Client: The target is the copper amine oxidase N-terminal domain-containing protein from Schinkia azotoformans.
Target sequence: ITTDKEDYYLIEDPLRTVYVNNDKVTFSRNPVIAKDYTFVPYKLTFLIFGLNAEWDKGNNKIIAIKDEQRLEIEIGSNIAYYNNKEIEMEVPAQVMDSEVIVPIEWISKLFNKTVDKEIGTNSVYITL
The binder is a nanobody, and it is the first reference. Both chains are numbered sequentially from their first residue.
Starting binder sequence: EVQLVESGGGLVQAGGSLRLSCVASGIDIADHVMAWYRQPPGNERDWVATIIKRNLQYADSVKGRFTVSRDNAKNTLYLQMNSLEPEDTATYYCWDFDIDIWGQGTLVTVSS

In silico complex, binder last:
């Protein structure tokens, strides 16, 4: 994919697994890897962090809400808005097979959660 | 037929407690990602709580007062609601993310 900053390749990795507090979490598709980020479907990803997320197809955005917190991600763009403040998304969200996939490590760090990767598999461990 | 059926709603005074049940039939919910939502009268449906395996997440407005749990033997998801406030008045819905189905809802009315 191409961003405002650099090009990189998307690679499907059926062996990479996401764990949340050491419990395996199964997504509806195999993870997609780009620039050290693990891309997984958006809706379960945001549910993991307690956000209700919807795809606004008309405006090409994901809008994720928890109480007064609001995250808006422009799909295919490095631009996101967190509580109405513009922030940089290092690797943009993508549409793949009619579903939006998002970089779960970036999202985890935005919400101040610990992310570790397993040596060898690069499976992602998120501590909530 | 796969169904989620909520029950346990009713009229309760502020400060009281209710326990909502969501009984699943036609499918085993043991490892499913499930959530409770609520719809206040005249408003949009709001997220309340999510269960992912042993991981629980709550909306800030209910954290510390509500507890989600699951009884695999009864194929049932629960929402224990304590210290109820009038603003908790809503129809409460159970949602199974894995199969994308909703229950029909159970009404909770909290009077002051």
Structures and binding outcomes here are all computed by a structure prediction model; no assay has measured any of them.

Client: The first mutant carries two mutations, V33->W and A59->R. In the reference, V33 in CDR1 packs against the target's L44, and A59 in CDR2 only just reaches the target's D67. Is the V33->W, A59->R variant predicted to be the better binder here?

Consultant: No, predicted far worse, so the reference stays. The model finds no trustworthy placement for this mutant. Tryptophan is much bulkier than valine and may not fit beside L44, but the arginine arrives with it, and the two effects can't be separated.

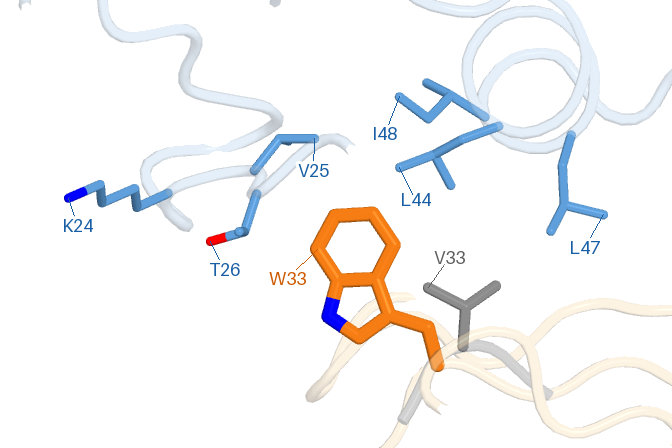
V33->W in close-up, old side chain gray, new one orange, and target residues blue, including L44, L47 and I48. In every panel, a dashed line is a polar contact in that particular model; the text goes by what most predictions agree on, which may be fewer bonds.

Client: Next is F97->S. F97, in CDR3, lies against the target's K43, L44 and L47, all on a helix. Could you give me your best estimate of whether F97->S strengthens, weakens or preserves binding to the target?

Consultant: Weakens, by this estimate, and by a large margin. The reference is unchanged. The predicted complex loses any dependable arrangement. Serine is small and polar, so it probably can't replace the broad nonpolar surface that phenylalanine offers the two leucines.

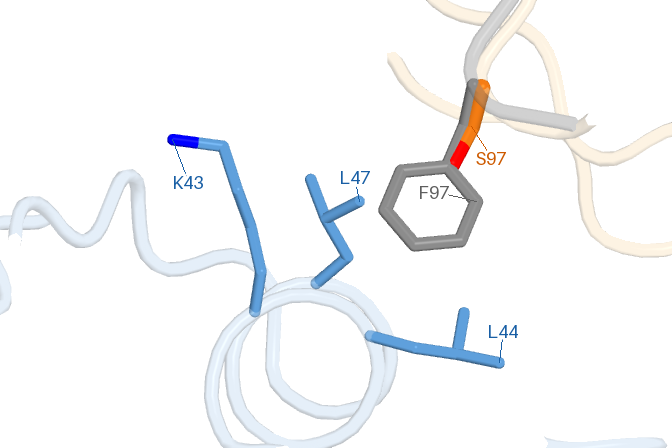
F97->S laid onto the earlier design's pose, with the target's K43, L44 and L47.

Client: Now a mutant with K53->R and F97->R together. K53, in CDR2, packs against the target's D23, and F97 makes the helix contacts just described. Does this pair do anything to binding at all?

Consultant: Yes, it is predicted to weaken it severely, and the reference carries on as before. Again the model can't settle on a pose. R53 keeps the positive charge that suits D23, while R97 would put a positive charge near the target's K43. That makes R97 the likelier culprit, though the pair alone can't prove it.

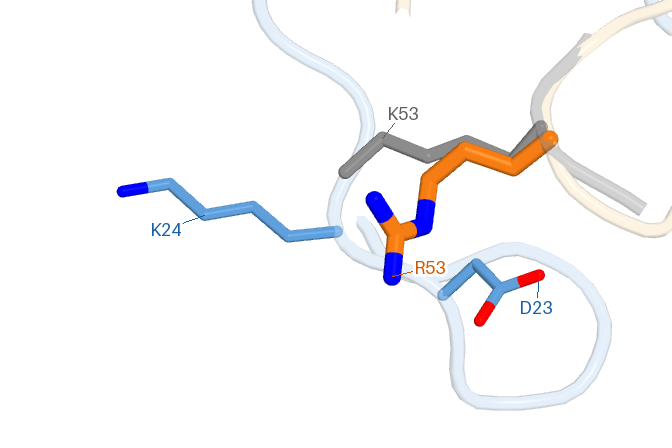
K53->R laid onto the earlier design's pose, with the target's D23 and K24.

Client: What about F97->I? It removes the same contacts with K43, L44 and L47 but puts a nonpolar side chain in their place. Would F97->I strengthen how the binder grips the target?

Consultant: No, it is predicted to weaken the grip greatly. The reference keeps F97. No reliable pose emerges, so there are no new contacts to read. Isoleucine is nonpolar but smaller than phenylalanine and not aromatic, which suggests that greasiness alone doesn't satisfy this spot.

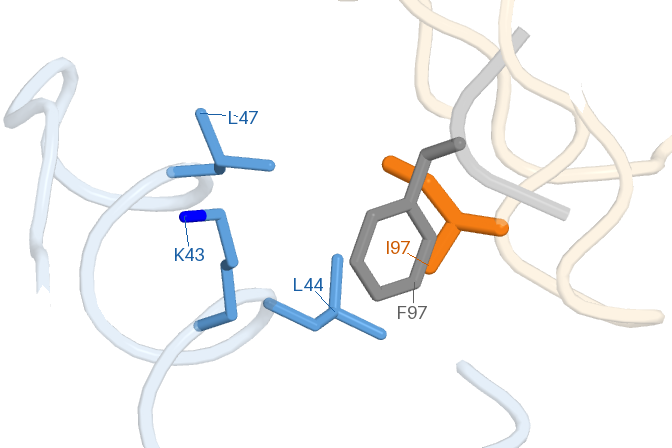
F97->I in close-up, with the target's K43, L44 and L47.

Client: The next mutation is R54->L. R54, in CDR2, forms a salt bridge with D23, which sits in a target loop. Would you kindly tell me whether the R54->L variant is a gain or a loss for binding, in your view?

Consultant: Seemingly a loss, and a large one in the prediction, so R54 stays in the reference. The modelled complex is no longer well defined. Leucine has no charge and can't form a salt bridge with D23, which is the probable reason.

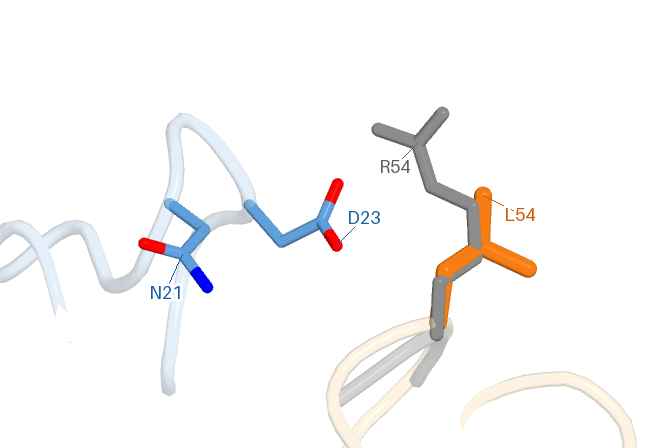
R54->L in close-up, with the target's N21 and D23.

Client: Beside it, K53->G cuts back the lysine that packs against D23. Is the K53->G variant predicted to be the better binder here?

Consultant: No, predicted far worse, and the reference is not replaced. The model gives no pose worth trusting. Glycine has no side chain, so both the packing and the positive charge near D23 disappear. That is the likely cost.

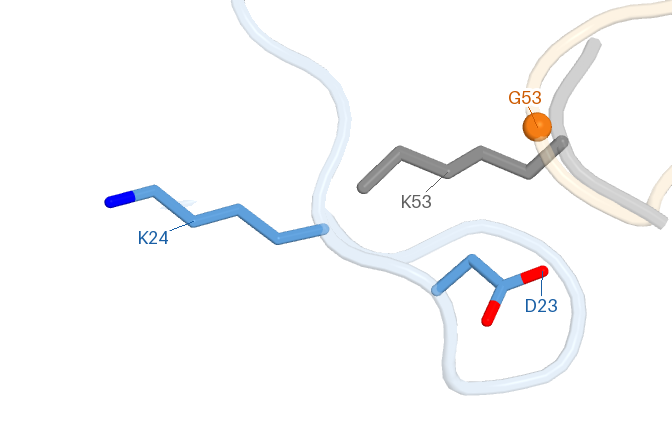
K53->G in close-up, with the target's D23 and K24.

Client: Then A59->M, on its own this time. A59 makes only marginal contact with the target's D67. Could you give me your best estimate of whether A59->M strengthens, weakens or preserves binding to the target?

Consultant: Strengthens, by this estimate, and plainly. This mutant becomes the reference, so M59 is carried forward. M59 itself still only grazes D67. Elsewhere, the binder's Q57 now packs against the target's F49, while the binder's K63 comes near the target's K66, a pairing of like charges that shouldn't help. The contacts don't fully explain the gain.

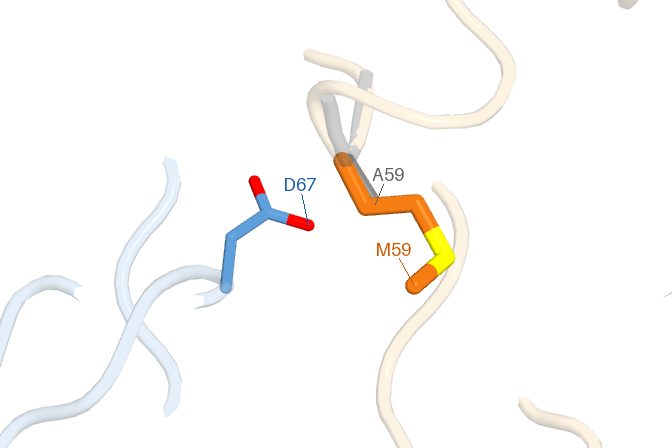
A59->M in close-up, with the target's D67.

Client: On that new reference, a mutant combines I52->V and Y58->F, both in CDR2. I52 packs against the target's L47 and I48; Y58 has only slight contact with K66. Does the pair do anything to binding at all?

Consultant: Yes, it is predicted to strengthen it, again plainly. V52 and F58 both join the reference. V52 keeps I48, gives up L47 and picks up the target's V25. F58 touches K66 as lightly as before, and the binder's Y37 loses its packing on N52. Valine remains nonpolar, which suits these neighbors, but the contacts don't show which mutation brings the benefit.

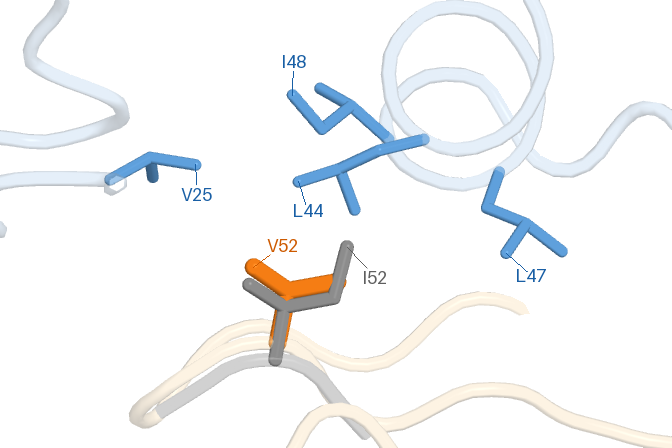
I52->V in close-up, with the target's V25, L44, L47 and I48.

Client: Back to CDR3 with F97->M. F97 still packs against K43, L44 and L47. Would F97->M strengthen how the binder grips the target?

Consultant: No, it is predicted to weaken the grip, plainly though not drastically. The reference keeps F97. M97 holds on to K43 and L44 but loses L47. Methionine is nonpolar and fairly long, yet it lacks the aromatic ring, which may be what this position needs.

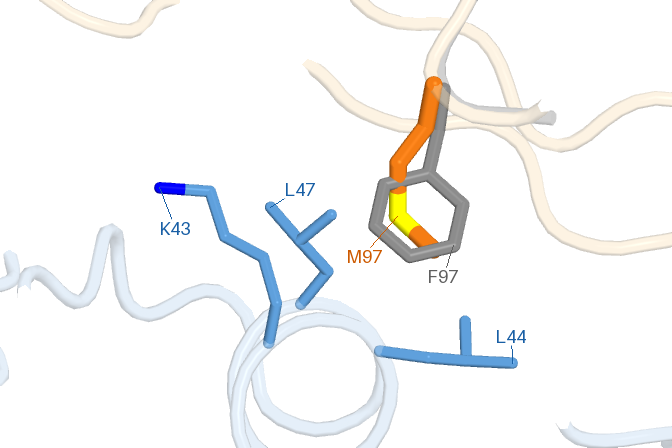
F97->M in close-up, with the target's K43, L44 and L47.

Client: F58->P changes one of the newer residues. F58 has only a faint contact with the target's K66. Would you kindly tell me whether the F58->P variant is a gain or a loss for binding, in your view?

Consultant: Seemingly a loss, with a large predicted drop, so F58 remains. No credible pose is left. F58 gives up so little contact that the target side can't account for this. Proline's rigid ring may disturb the loop itself, but that is only an inference.

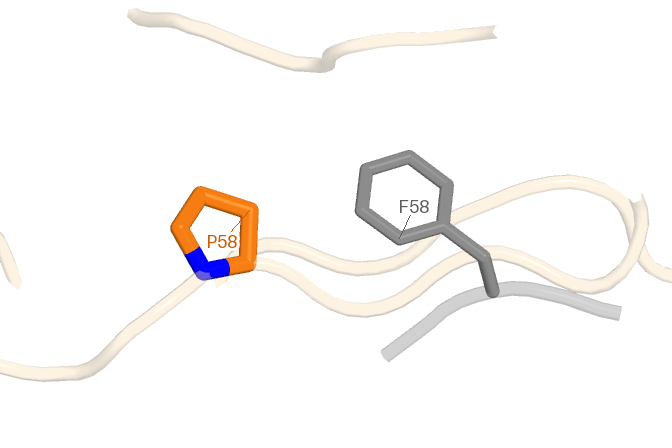
F58->P laid onto the earlier design's pose, with no target residue close enough to be drawn.

Client: Consider T50->V, also in CDR2. T50 packs against the target's L47. Is the T50->V variant predicted to be the better binder here?

Consultant: No, predicted worse, by a clear but moderate step, and T50 stays. V50 only skims L47, although the binder's V52 gains packing on L44. Valine is about threonine's size but lacks its hydroxyl group, so some polarity may be useful here. The contacts show the weaker touch without explaining it.

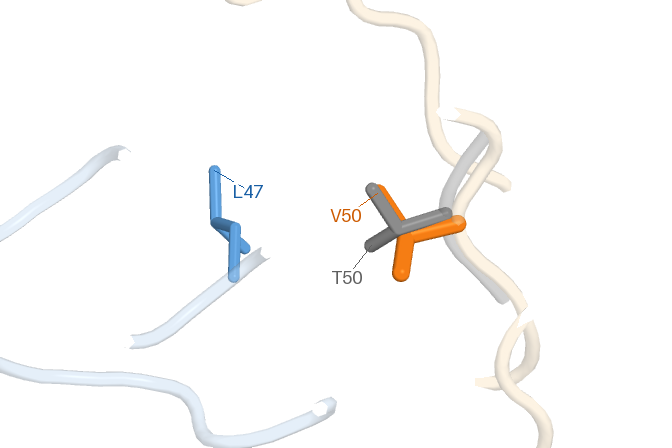
T50->V in close-up, with the target's L47.

Client: Q57->G removes a busy side chain. In the reference, Q57 hydrogen-bonds to the backbone of the target's I48 and to K66, and packs against F49 and G50. Could you give me your best estimate of whether Q57->G strengthens, weakens or preserves binding to the target?

Consultant: Weakens, by this estimate, and heavily. The reference retains Q57. The model no longer places the binder with any confidence. Glycine has no side chain to make those hydrogen bonds or that packing, so their loss is the probable reason.

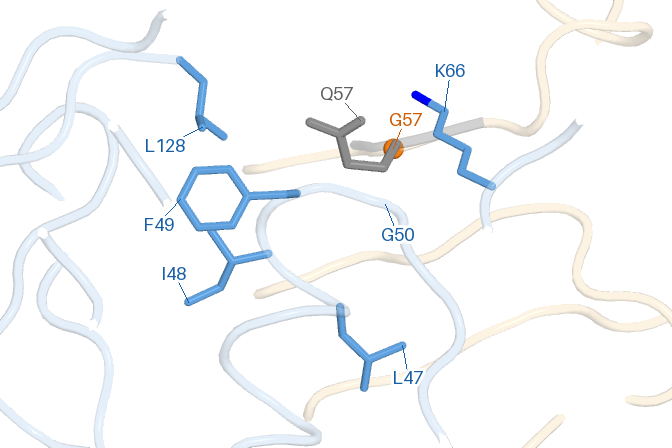
Q57->G laid onto the earlier design's pose, with target residues including I48, F49, G50 and K66.

Client: In CDR3, W95->Y swaps one aromatic for another. W95 now packs against the target's L47. Does W95->Y do anything to binding at all?

Consultant: Yes, it is predicted to weaken it badly, so W95 stays in the reference. The pose becomes unreliable. Tyrosine is smaller and more polar than tryptophan, and may cover the nonpolar L47 less well.

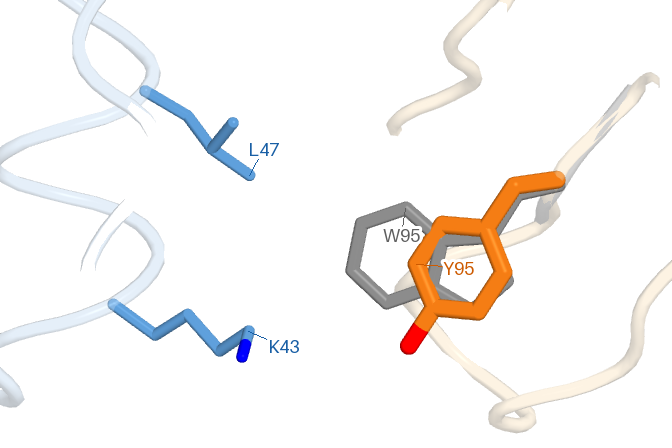
W95->Y in close-up, with the target's K43 and L47.

Client: N55->R is next. N55, in CDR2, hydrogen-bonds to the backbone of the target's V20 and to N21. Would N55->R strengthen how the binder grips the target?

Consultant: No, it is predicted to weaken the grip greatly, and the reference keeps N55. The complex loses its defined arrangement. Arginine can hydrogen-bond too, but it is much larger and charged, so it probably doesn't fit where a small polar residue sat.

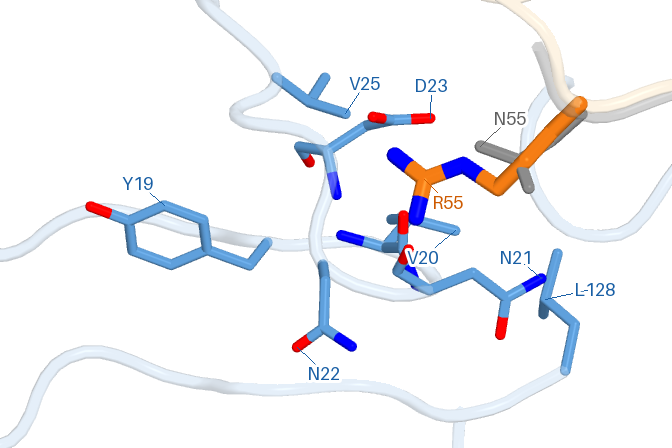
N55->R laid onto the earlier design's pose, with target residues including V20, N21 and D23.

Client: A double mutant follows, M59->L with F97->L. M59 barely reaches D67; F97 packs against K43, L44 and L47. Would you kindly tell me whether the M59->L, F97->L variant is a gain or a loss for binding, in your view?

Consultant: Seemingly a loss, a plain one by prediction, so neither leucine is kept. L59 now packs on D67, and the binder's Y37 and W47 both gain packing on N52. Against that, L97 loses L47, T50 also loses L47, and V52 loses I48. L97 lacks the aromatic ring, which may matter, but the mutations came together and can't be judged apart.

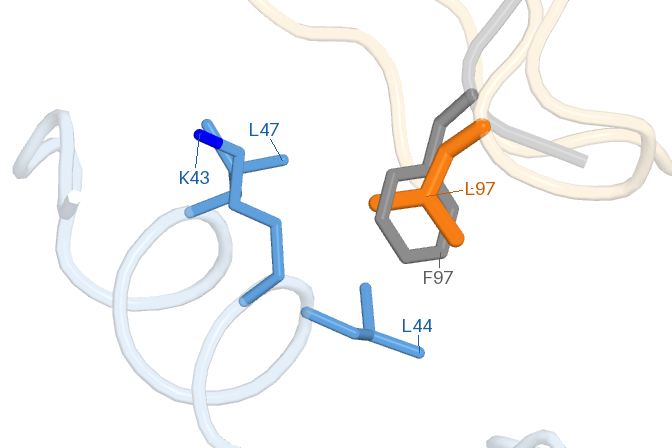
F97->L in close-up, with the target's K43, L44 and L47.

Client: W95->Q puts a polar side chain where tryptophan packs against L47. Is the W95->Q variant predicted to be the better binder here?

Consultant: No, predicted worse, though the drop is moderate. W95 stays. Q95 has no lasting contact with the target, and V52 loses its packing on I48, while the binder's D60 gains a salt bridge with K66. Losing a large aromatic surface is the likely cost. Why glutamine fares less badly than tyrosine is not clear from the contacts.

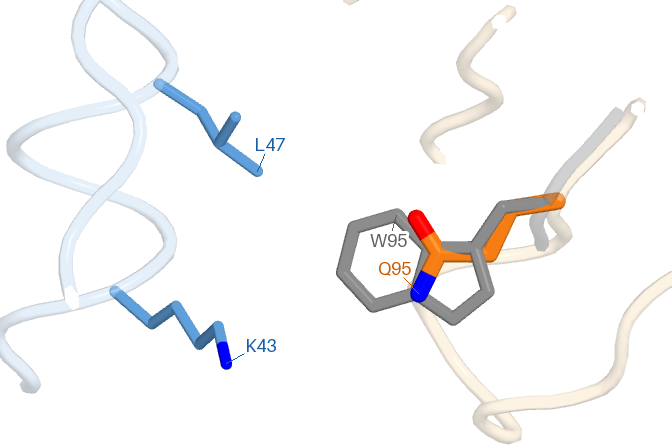
W95->Q in close-up, with the target's K43 and L47.

Client: F97->I comes up again, now in a reference that carries V52, F58 and M59. F97 still covers K43, L44 and L47. Could you give me your best estimate of whether F97->I strengthens, weakens or preserves binding to the target?

Consultant: Weakens, by this estimate, and by a large margin, as in the earlier background. The reference is untouched. Once more there is no dependable pose. The smaller, non-aromatic side chain remains the likely problem, and the newer CDR2 residues don't make up for it.

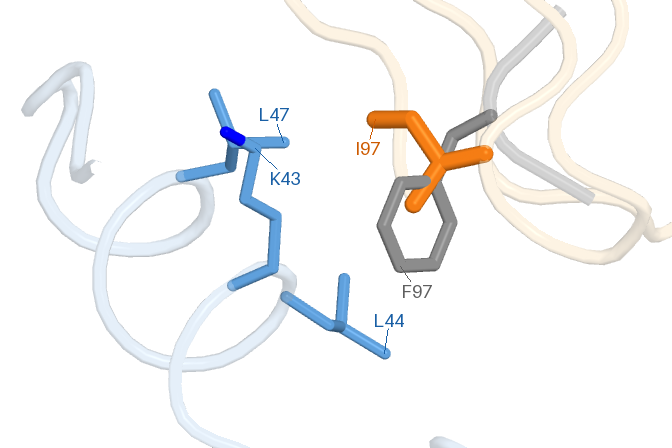
F97->I in close-up in the later reference, with the target's K43, L44 and L47.

Client: T50->R returns to the threonine that packs against L47. Does T50->R do anything to binding at all?

Consultant: Yes, it is predicted to weaken it severely, so T50 is retained. The model can't place this mutant reliably. Arginine is long and charged, a poor match for nonpolar L47 and probably too big for the space threonine fills.

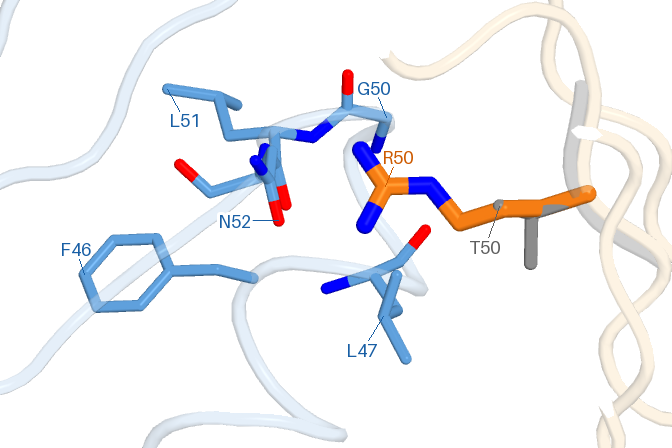
T50->R laid onto the earlier design's pose, with target residues including L47, G50 and N52.

Client: And N55->T, at the residue that hydrogen-bonds to V20's backbone and to N21. Would N55->T strengthen how the binder grips the target?

Consultant: Yes, it is predicted to strengthen binding, plainly, and T55 enters the reference. T55 keeps the hydrogen bond to N21 but gives up the one to V20. The neighboring R54 adds a hydrogen bond from its own backbone to D23, alongside its salt bridge. Threonine is small and polar like asparagine, which may be why the site accepts it.

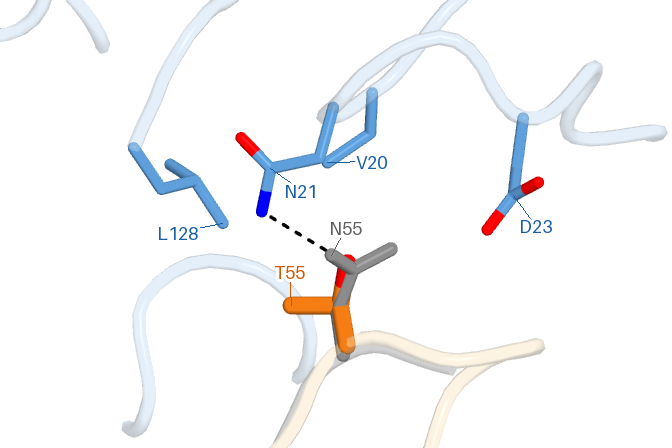
N55->T in close-up, with the target's V20, N21, D23 and L128.

Client: Which design is the best overall, then?

Consultant: The last reference, which carries I52->V, N55->T, Y58->F and A59->M. It is predicted to be far better than the starting binder.
Final binder sequence: EVQLVESGGGLVQAGGSLRLSCVASGIDIADHVMAWYRQPPGNERDWVATIVKRTLQFMDSVKGRFTVSRDNAKNTLYLQMNSLEPEDTATYYCWDFDIDIWGQGTLVTVSS

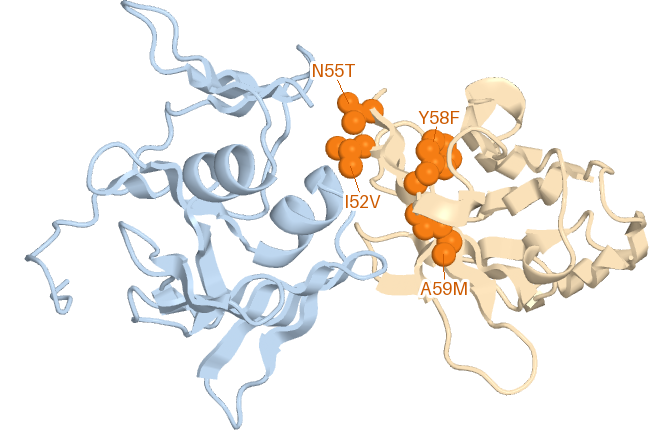
The whole final complex, target pale blue and binder pale orange, with the side chains that differ from the start shown as orange spheres.

Client: What does this target want from a binder?

Consultant: The predictions favor two large aromatics in CDR3 against the helix around K43, L44 and L47. F97 is the more thoroughly tested: serine, isoleucine and methionine all lose there, as do arginine and leucine in double mutants. W95 beats both tyrosine and glutamine.

In CDR2, they favor positive charge facing D23. R54 should keep its salt bridge, and K53 should keep its side chain; arginine at 53 remains unjudged, since it was paired with F97->R. Position 55 wants something small and polar near N21, with threonine ahead of asparagine and arginine to be avoided. T50 is best left alone, as valine costs something and arginine much more. Q57 should keep its hydrogen-bonding side chain.

Position 52 accepts a nonpolar valine near I48, though its gain is shared with Y58->F. Proline at 58 should be avoided. Methionine at 59 helps for reasons the contacts leave open. V33 is best kept, with the caution that tryptophan there came only alongside A59->R. Y37, W47 and D60 also touch the target, but no mutation tests them.